Scientist: The target is a DUF559 domain-containing protein from Alphaproteobacteria: MVEKRLTGTARKLRGDPTEAEKMLWTRLRAGQIDGFKFVRQFPIGAHVADFACRGARLVIELDGGQHASSDSDAPRTALIEAHGYRVIRFWNHDVLANMDGVLESIRAELMLARNRGPLLP

The starting nanobody, numbered sequentially along its chain, is: EVQLVESGGGLVQPGGSLTLSCAASGFTFSEKVMAWYRQAPGKKRELVAGINAFDPTKYMDSVKGRFTISRDNAKNSVYLQMNSLRAEDTAVYYCATSRRSGHFVKMVWGQGTLVTVSS

Modelled complex:
Amino acid sequence: MVEKRLTGTARKLRGDPTEAEKMLWTRLRAGQIDGFKFVRQFPIGAHVADFACRGARLVIELDGGQHASSDSDAPRTALIEAHGYRVIRFWNHDVLANMDGVLESIRAELMLARNRGPLLP
Amino acid sequence: EVQLVESGGGLVQPGGSLTLSCAASGFTFSEKVMAWYRQAPGKKRELVAGINAFDPTKYMDSVKGRFTISRDNAKNSVYLQMNSLRAEDTAVYYCATSRRSGHFVKMVWGQGTLVTVSS
């Protein structure tokens, strides 16, 4: 994997994750949510997801909250879903101001993975 | 609109039992993960138990073996059976689920029901 993206392909973001991404990662890492393993900056198709749990086929995206109805997200979401992942989103300000609610929403979505059975064979 | 209404709280002596109920409306109940949380004075709200469409999925360690979460999809209700209650179980108990708007997800909470375990 060659990376010249200089500080990576996400590097146009000033070379660092947002504060919300940093805070959420501290709570997702190391299987802290019911043993589910998450990774950051997960490549999927032509996109890089903020967080993913491959075992549950769940992608989490954080959003800065400055879009109205943001139809520009629909193609990315559709592509990610075409790869067999469910996409859920949180506003950055909810992560910063209501981390407990965000984490419990994530837990609820992970529990839905059992309703679909083991991940896509 | 999603609504969750808890009931069944009250005053009980240590070692006693209570059953909490949560009536849900405004969504397809049988497909949703439901949970009970509690918040003691001065403490963070914490997960007590969770249940998916099929089975209980989580209990906090201090309540395992004493509390049982269950659901009745015909009544759109989730329950928490609490046995062998201790003073440390004193808290406001909240029923909760997630709500989606597009791909954005938020928790929805009920109003809470107070459980007091006291001699």
């Amino acid at each position: 994997m060659v990376e010249k993206r200089l500080t990576g392909t996400a590097r146009k973001l000033r070379g660092d994750p947002t504060e919300a991404e940093k805070m959420l990662w501290t709570r997702l890492r190391a299987g802290q949510i019911d043993g589910f393993k998450f990774v950051r900056q997960f490549p999927i198709g032509a996109h890089v997801a903020d967080f993913a749990c491959r075992g549950a086929r769940l992608v989490i995206e954080l959003d800065g909250g400055q879009h109205a109805s943001s139809d520009s997200d629909a193609p990315r979401t559709a592509l990610i879903e075409a790869h067999g992942y469910r996409v859920i989103r949180f506003w950055n300000h909810d992560v910063l101001a209501n981390m407990d609610g965000v984490l419990e929403s994530i837990r609820a979505e992970l529990m839905l993975a059992r309703n679909r059975g083991p991940l896509l064979p | 609109e999603v609504q969750l209404v808890e009931s069944g709280g009250g005053l009980v002596q240590p070692g006693g039992s209570l059953t909490l109920s949560c009536a849900a409306s405004g969504f397809t109940f049988s497909e949703k993960v439901m949970a009970w949380y509690r918040q003691a004075p001065g403490k963070k709200r914490e997960l007590v138990a969770g249940i998916n469409a099929f089975d209980p999925t989580k209990y906090m360690d201090s309540v395992k073996g004493r509390f049982t979460i269950s659901r009745d999809n015909a009544k759109n209700s989730v329950y928490l059976q609490m046995n062998s209650l201790r003073a440390e179980d004193t808290a406001v108990y909240y029923c909760a689920t997630s709500r989606r708007s597009g791909h954005f997800v938020k928790m929805v909470w009920g109003q809470g029901t107070l459980v007091t375990v006291s001699s």

Every structure and binding outcome here is computed rather than measured.

The first mutant changes the binder's N to F at position 52 and F to H at position 54, both in CDR2. N52 grazes target M111, R114 and N115, while F54 rests against N115. Should I prioritize it?

Colleague: No, predicted binding falls. No reliable pose emerges, so contacts cannot say which substitution is responsible.

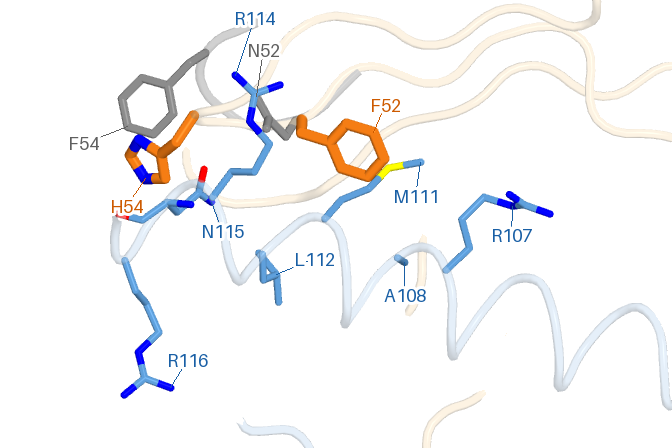
N to F at position 52 and F to H at position 54, overlaid on the earlier pose, with old side chains gray, new ones orange and target residues, including M111 and N115, blue. The close-ups each come from a single predicted structure, whose polar contacts are dashed; the description keeps to bonds found in a majority of the models.

Scientist: What do you expect from T to S at position 57 with S to D at position 98? T57 lies against target M111, and S98, in CDR3, brushes target A108 and E109.

Colleague: Binding is likely impaired relative to the start. The pose is uncertain. Aspartate might repel target E109, but its effect isn't isolated.

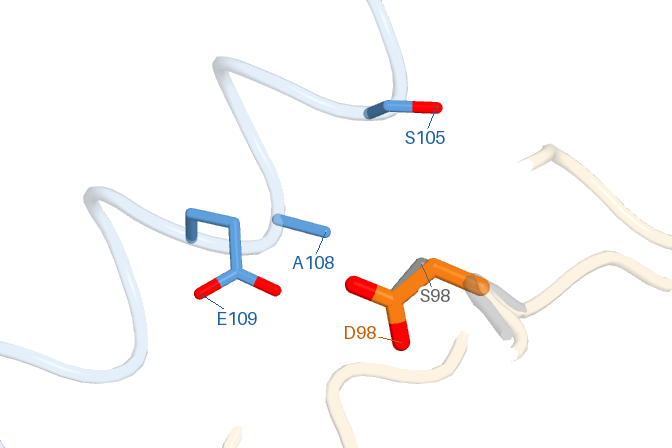
S to D at position 98, overlaid on the earlier pose beside target S105, A108 and E109.

Scientist: Does S to V at position 98, beside those same target residues, cost us anything?

Colleague: No, it brings a large predicted gain in binding and becomes the working design. Valine lightly touches target S105, A108 and E109. A small nonpolar side chain may fit this helix better, or its branching may steady CDR3.

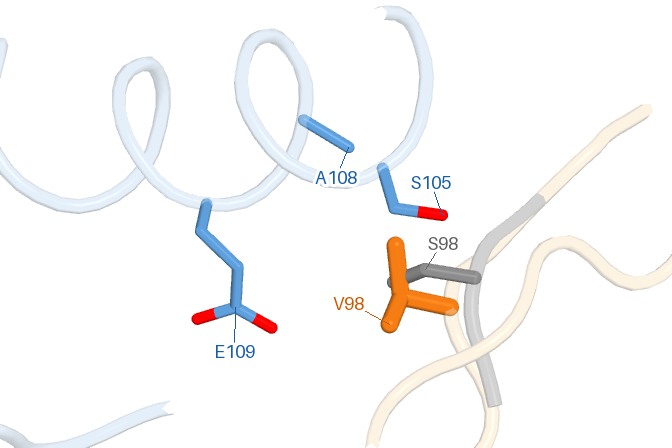
S to V at position 98, with target S105, A108 and E109.

Scientist: Is F to T at position 54, replacing the ring against target N115, predicted to bind more strongly or more weakly than the working design?

Colleague: Neither; it is modelled as about equivalent, so F54 stays. Threonine makes no lasting contact, suggesting that the ring's packing is dispensable.

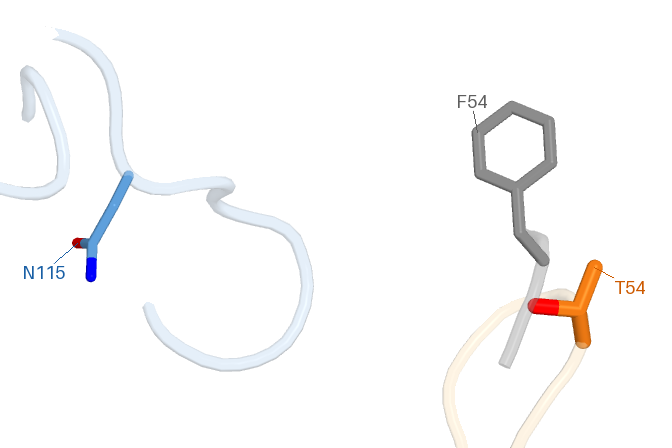
F to T at position 54, with target N115.

Scientist: Should I prioritize A to P at position 53? That CDR2 alanine has no stable contact with the target.

Colleague: Yes, predicted binding rises, and the working design takes it on. Proline sits against target L112, and binder K106 gains a salt bridge to target D94. The ring probably adds hydrophobic contact while stiffening the loop.

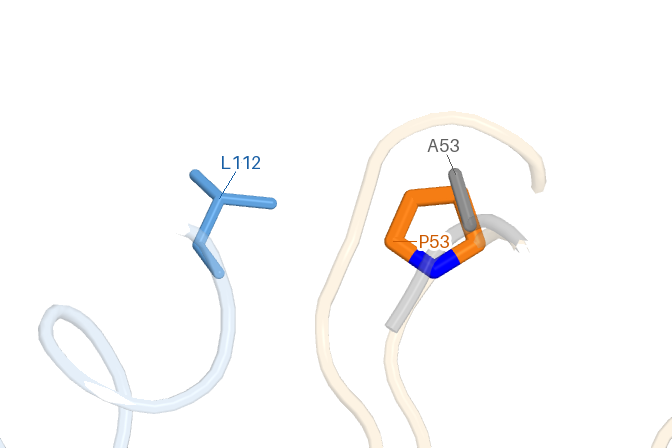
A to P at position 53, with target L112.

Scientist: What is the outlook for F to G at position 54, removing the side chain that meets target N115?

Colleague: Binding is expected to be severely impaired. Glycine holds no contact, binder T57 leaves target M111, and the bridge to target D94 disappears. Since threonine was tolerated, albeit before P53 was added, excess loop flexibility is a likelier cause than the missing ring.

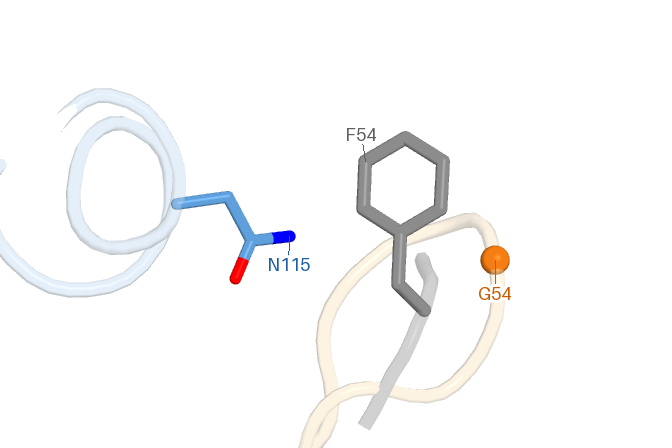
F to G at position 54, with target N115.

Scientist: Binder V33, in CDR1, nestles against target A108, M111 and L112. Is there a cost to V to I at position 33?

Colleague: Yes, a large loss of predicted binding, with no dependable pose. Valine presumably fits this hydrophobic patch so closely that one more carbon crowds it.

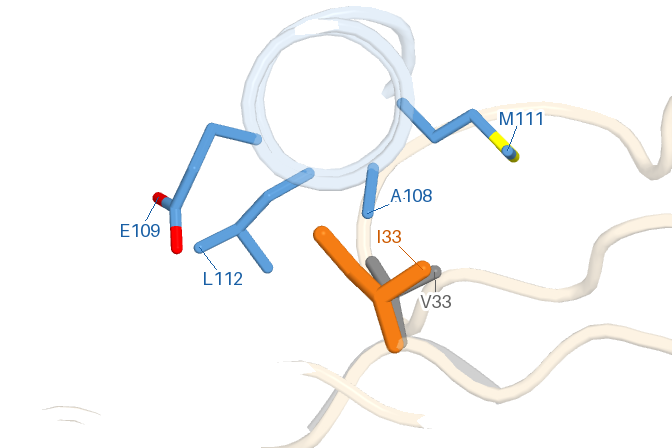
V to I at position 33, overlaid on the earlier pose near target A108, M111 and L112.

Scientist: Take H to N at position 103 with F to M at position 104. Binder H103 touches target T77, V87 and R89, hydrogen-bonds to E81 and pairs backbones with R89. Binder F104 contacts target D63, R89, F90 and W91. Stronger or weaker in the prediction?

Colleague: A weaker predicted binder. Asparagine keeps the backbone pairing and bonds to target R89 and the V87 backbone, but loses T77 and E81. Methionine keeps all but target D63. Either ring could matter.

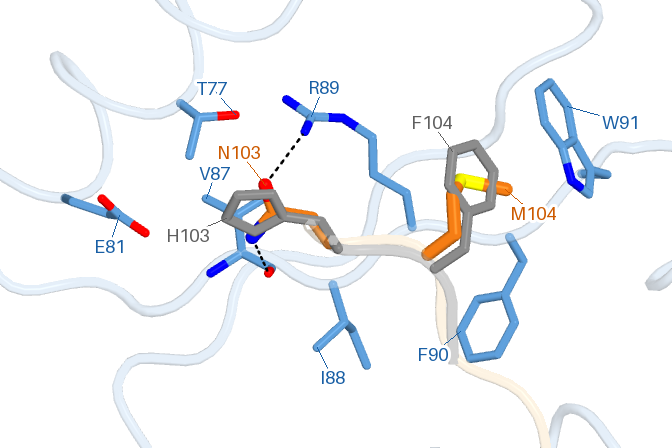
H to N at position 103 and F to M at position 104, with target E81, V87, R89 and W91.

Scientist: Should I prioritize K to E at position 32 with P to S at position 56? Neither original residue engages the target consistently.

Colleague: Yes, computed binding rises, and both join the working design. S56 leans on target R114 and hydrogen-bonds to it, while E32 makes no lasting contact. Binder L47 loses its packing with target R107 and M111, as does binder T57 with M111. The new bond may help, but so might the charge reversal or removing proline.

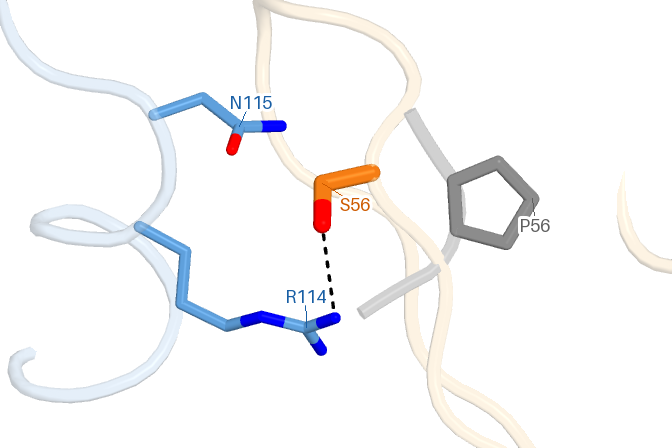
P to S at position 56, with target R114 and N115.

Scientist: Give me the expected outcome of F to L at position 104 with V to Y at position 105. F104 covers target D63 and R89 through W91; V105 meets target I88 and F90 and pairs backbones with R89.

Colleague: Binding is likely much impaired. The nanobody docks differently, with leucine on target I88 and tyrosine on target L112. Tyrosine may be too bulky for the strand pairing, though the lost phenylalanine could contribute.

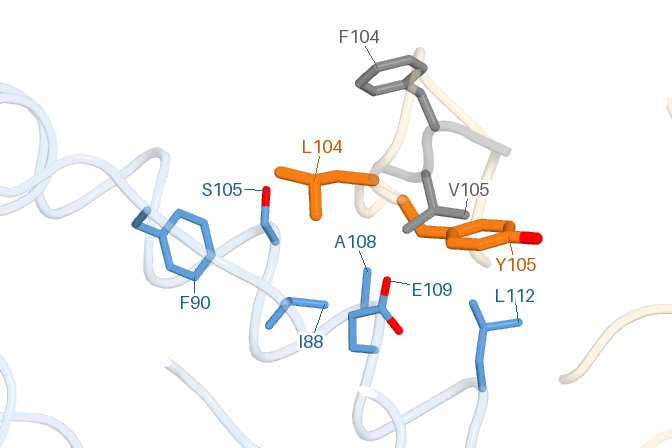
F to L at position 104 and V to Y at position 105, with the old binder overlaid on the new pose near target I88, F90 and L112.

Scientist: Binder M107 lies against target E104 and S105, with a backbone hydrogen bond to S105. Does M to I at position 107 cost anything?

Colleague: No, predicted binding holds, though M107 is kept. Isoleucine preserves that bond and contacts target G101 and E104, so it seems an adequate nonpolar replacement. The links from binder S56 to target R114 and binder K106 to target D94 drop out without evident penalty.

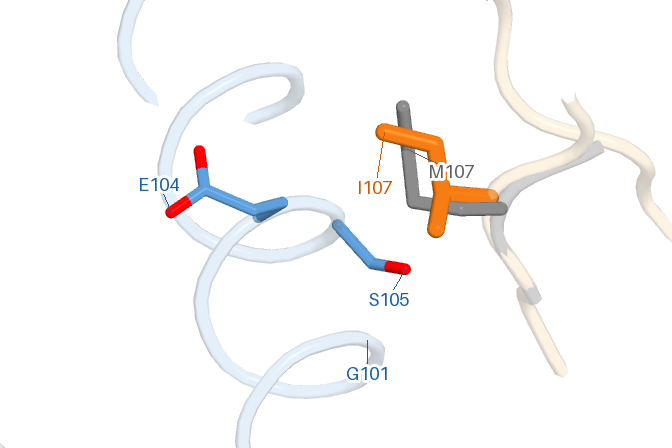
M to I at position 107, with target G101, E104 and S105.

Scientist: Binder K58 forms a salt bridge with target D34 and touches target M111. Is K to L at position 58 modelled as stronger or weaker?

Colleague: Neither; predicted binding is about equal, and K58 stays. Leucine retains the M111 contact, but the salt bridge goes, as does binder S56's bond to target R114. Exposed charge pairs often add little, which may apply here.

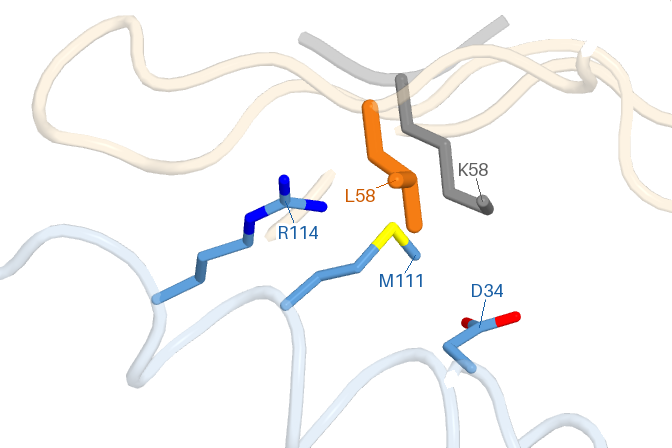
K to L at position 58, with target D34, M111 and R114.

Scientist: Does E to A at position 31 with V to A at position 105 deserve priority? E31 skims target L112, and V105 sits on target I88 and F90.

Colleague: No, expected binding falls. Both alanines keep those contacts, and the backbone pairing with target R89 survives, though the bridge to target D94 is lost. Alanine may fill the space at 105 less well, but the two effects can't be separated.

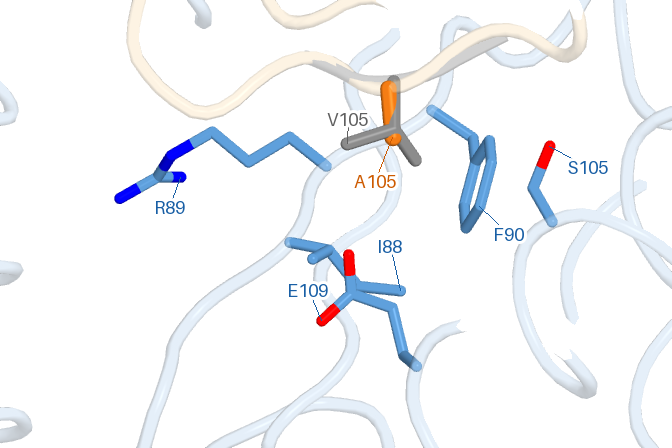
V to A at position 105, with target I88, R89 and F90.

Scientist: How should V to H at position 33 with V to K at position 98 fare? V33 meets target A108, M111 and L112, and V98 brushes the same helix.

Colleague: Binding is predicted to be greatly impaired, and no trustworthy pose appears. Both substitutions put larger, polar side chains where space is probably tight.

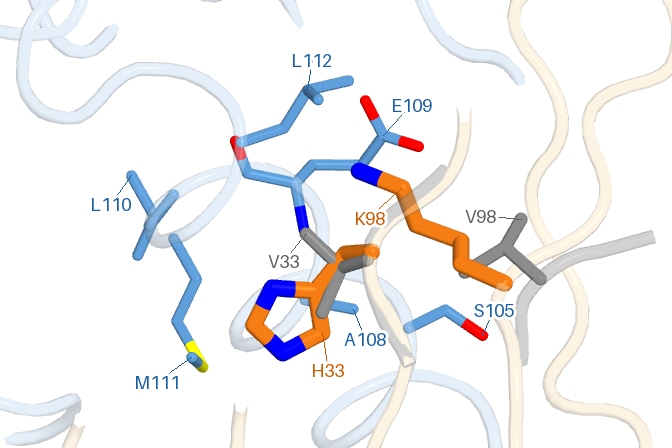
V to H at position 33 and V to K at position 98, overlaid on the earlier pose near target A108, E109, M111 and L112.

Scientist: Do we pay for S to G at position 56, given that serine touches and hydrogen-bonds to target R114?

Colleague: No, modelled binding holds; S56 remains. Glycine grazes target G117 and L119, and binder N52 and K58 gain contact with L119. That may offset binder V33 losing target A108 and binder T57 losing its backbone bond to target R114.

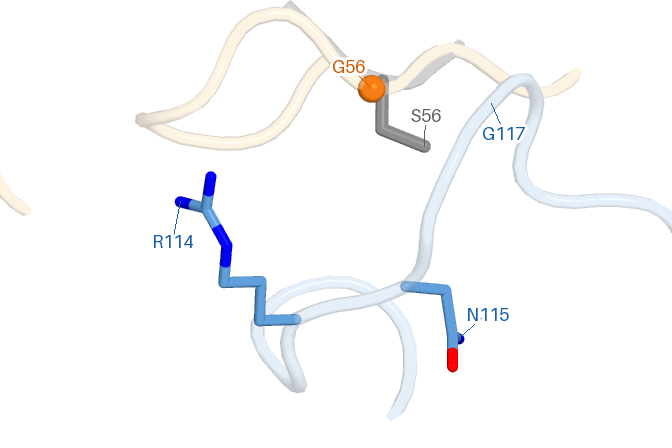
S to G at position 56, with target R114, N115 and G117.

Scientist: Binder I51 only just reaches target M111. Would you expect I to Q at position 51 to be stronger or weaker?

Colleague: Neither; it is predicted to bind similarly and isn't carried forward. Glutamine touches M111 just as lightly, which may explain the tolerance. Binder Y59 picks up target L120 and P121, while binder S56 loses its bond to target R114.

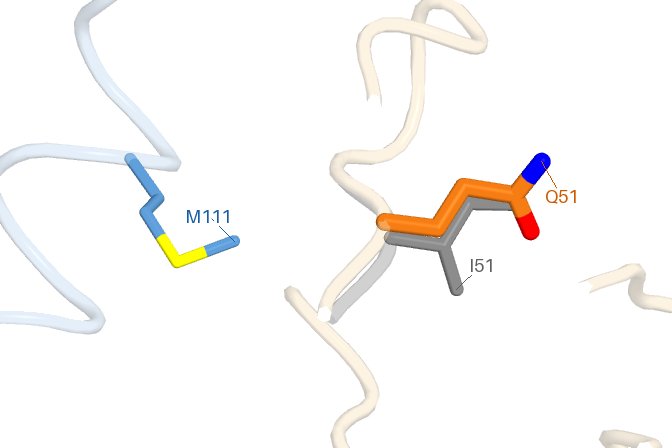
I to Q at position 51, with target M111.

Scientist: Should I prioritize V to S at position 98? Valine makes only glancing contact with target S105, A108 and E109.

Colleague: No, predicted binding falls sharply. Serine brushes the same residues, and binder S56 gains target N115. The bridge to target D94 goes, but that was harmless elsewhere, so contacts don't explain the drop. Valine's shape may support the loop.

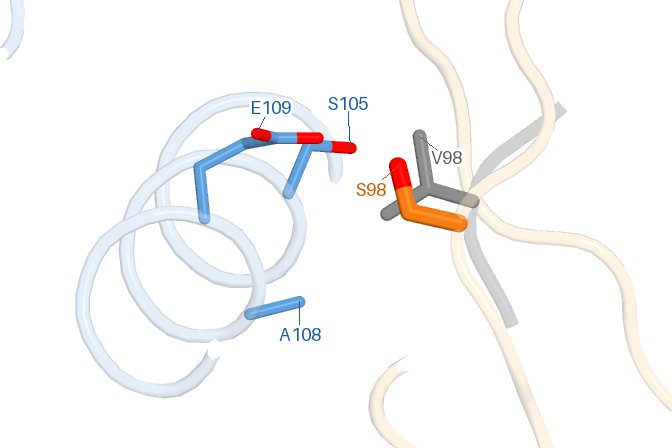
V to S at position 98, with target S105, A108 and E109.

Scientist: What is expected of S to V at position 56, removing the hydroxyl beside target R114?

Colleague: Binding is likely comparable, so the working design stands. Valine settles against target N115, while binder T57's backbone bond to R114 and the bridge to target D94 are lost. With glycine also tolerated, serine's hydrogen bond looks optional.

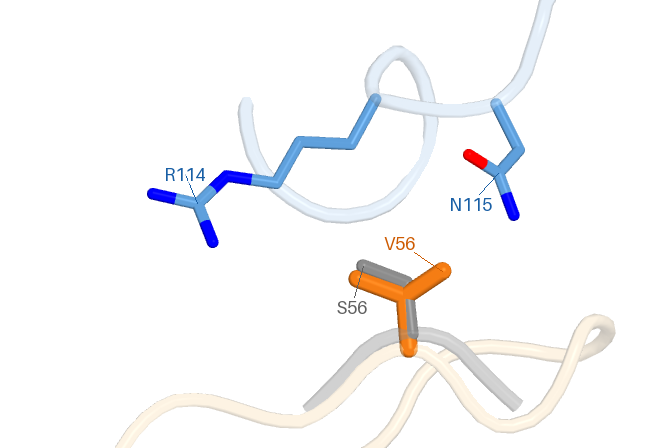
S to V at position 56, with target R114 and N115.

Scientist: Does V to Y at position 98 with R to L at position 100 cost anything? V98 skims the target helix around A108, and R100 forms a salt bridge with target E109 while lying near the like-charged target R86.

Colleague: Yes, a great deal of predicted binding is lost, and the pose is unresolved. Tyrosine may crowd the helix, or losing the salt bridge may outweigh any relief from repulsion.

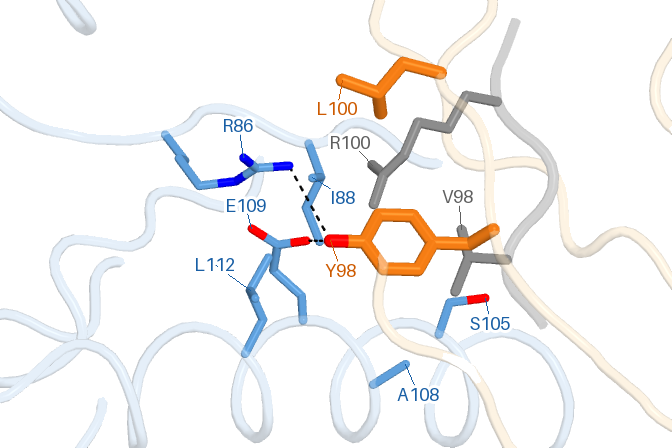
V to Y at position 98 and R to L at position 100, overlaid on the earlier pose near target R86, A108 and E109.

Scientist: Which design ranks best overall?

Colleague: The one carrying E32, P53, S56 and V98, which has a confidently modelled interface and is predicted to bind far better than the start: EVQLVESGGGLVQPGGSLTLSCAASGFTFSEEVMAWYRQAPGKKRELVAGINPFDSTKYMDSVKGRFTISRDNAKNSVYLQMNSLRAEDTAVYYCATVRRSGHFVKMVWGQGTLVTVSS

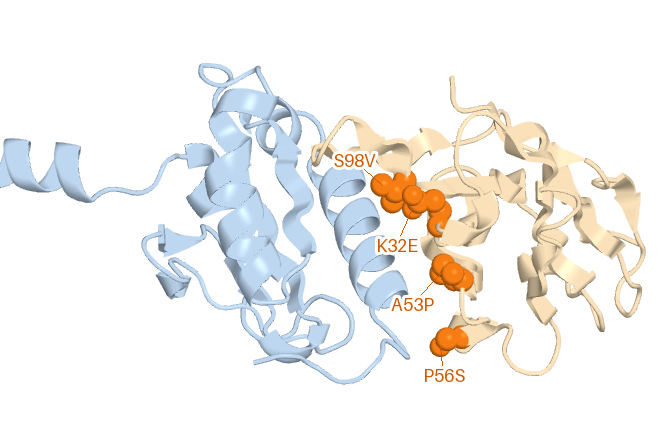
The whole final complex, with the target pale blue, the binder pale orange and side chains that differ from the start as orange spheres.

Scientist: What does this target want from a binder?

Colleague: The predictions favor compact nonpolar side chains along the target helix bearing A108, M111 and L112: valine at binder positions 33 and 98, and proline at 53. They also favor CDR3 pairing with the target strand at R89, using binder H103 to reach target E81, an aromatic F104 against target F90 and W91, and V105 against target I88. The evidence for those three comes only from paired substitutions.

Binder positions 51, 56, 58 and 107 are more forgiving. The predictions argue against enlarging position 33, placing glycine at 54 or returning to serine at 98. Less certainly, they disfavor charged or bulky residues at 98 and resizing the valine at 105.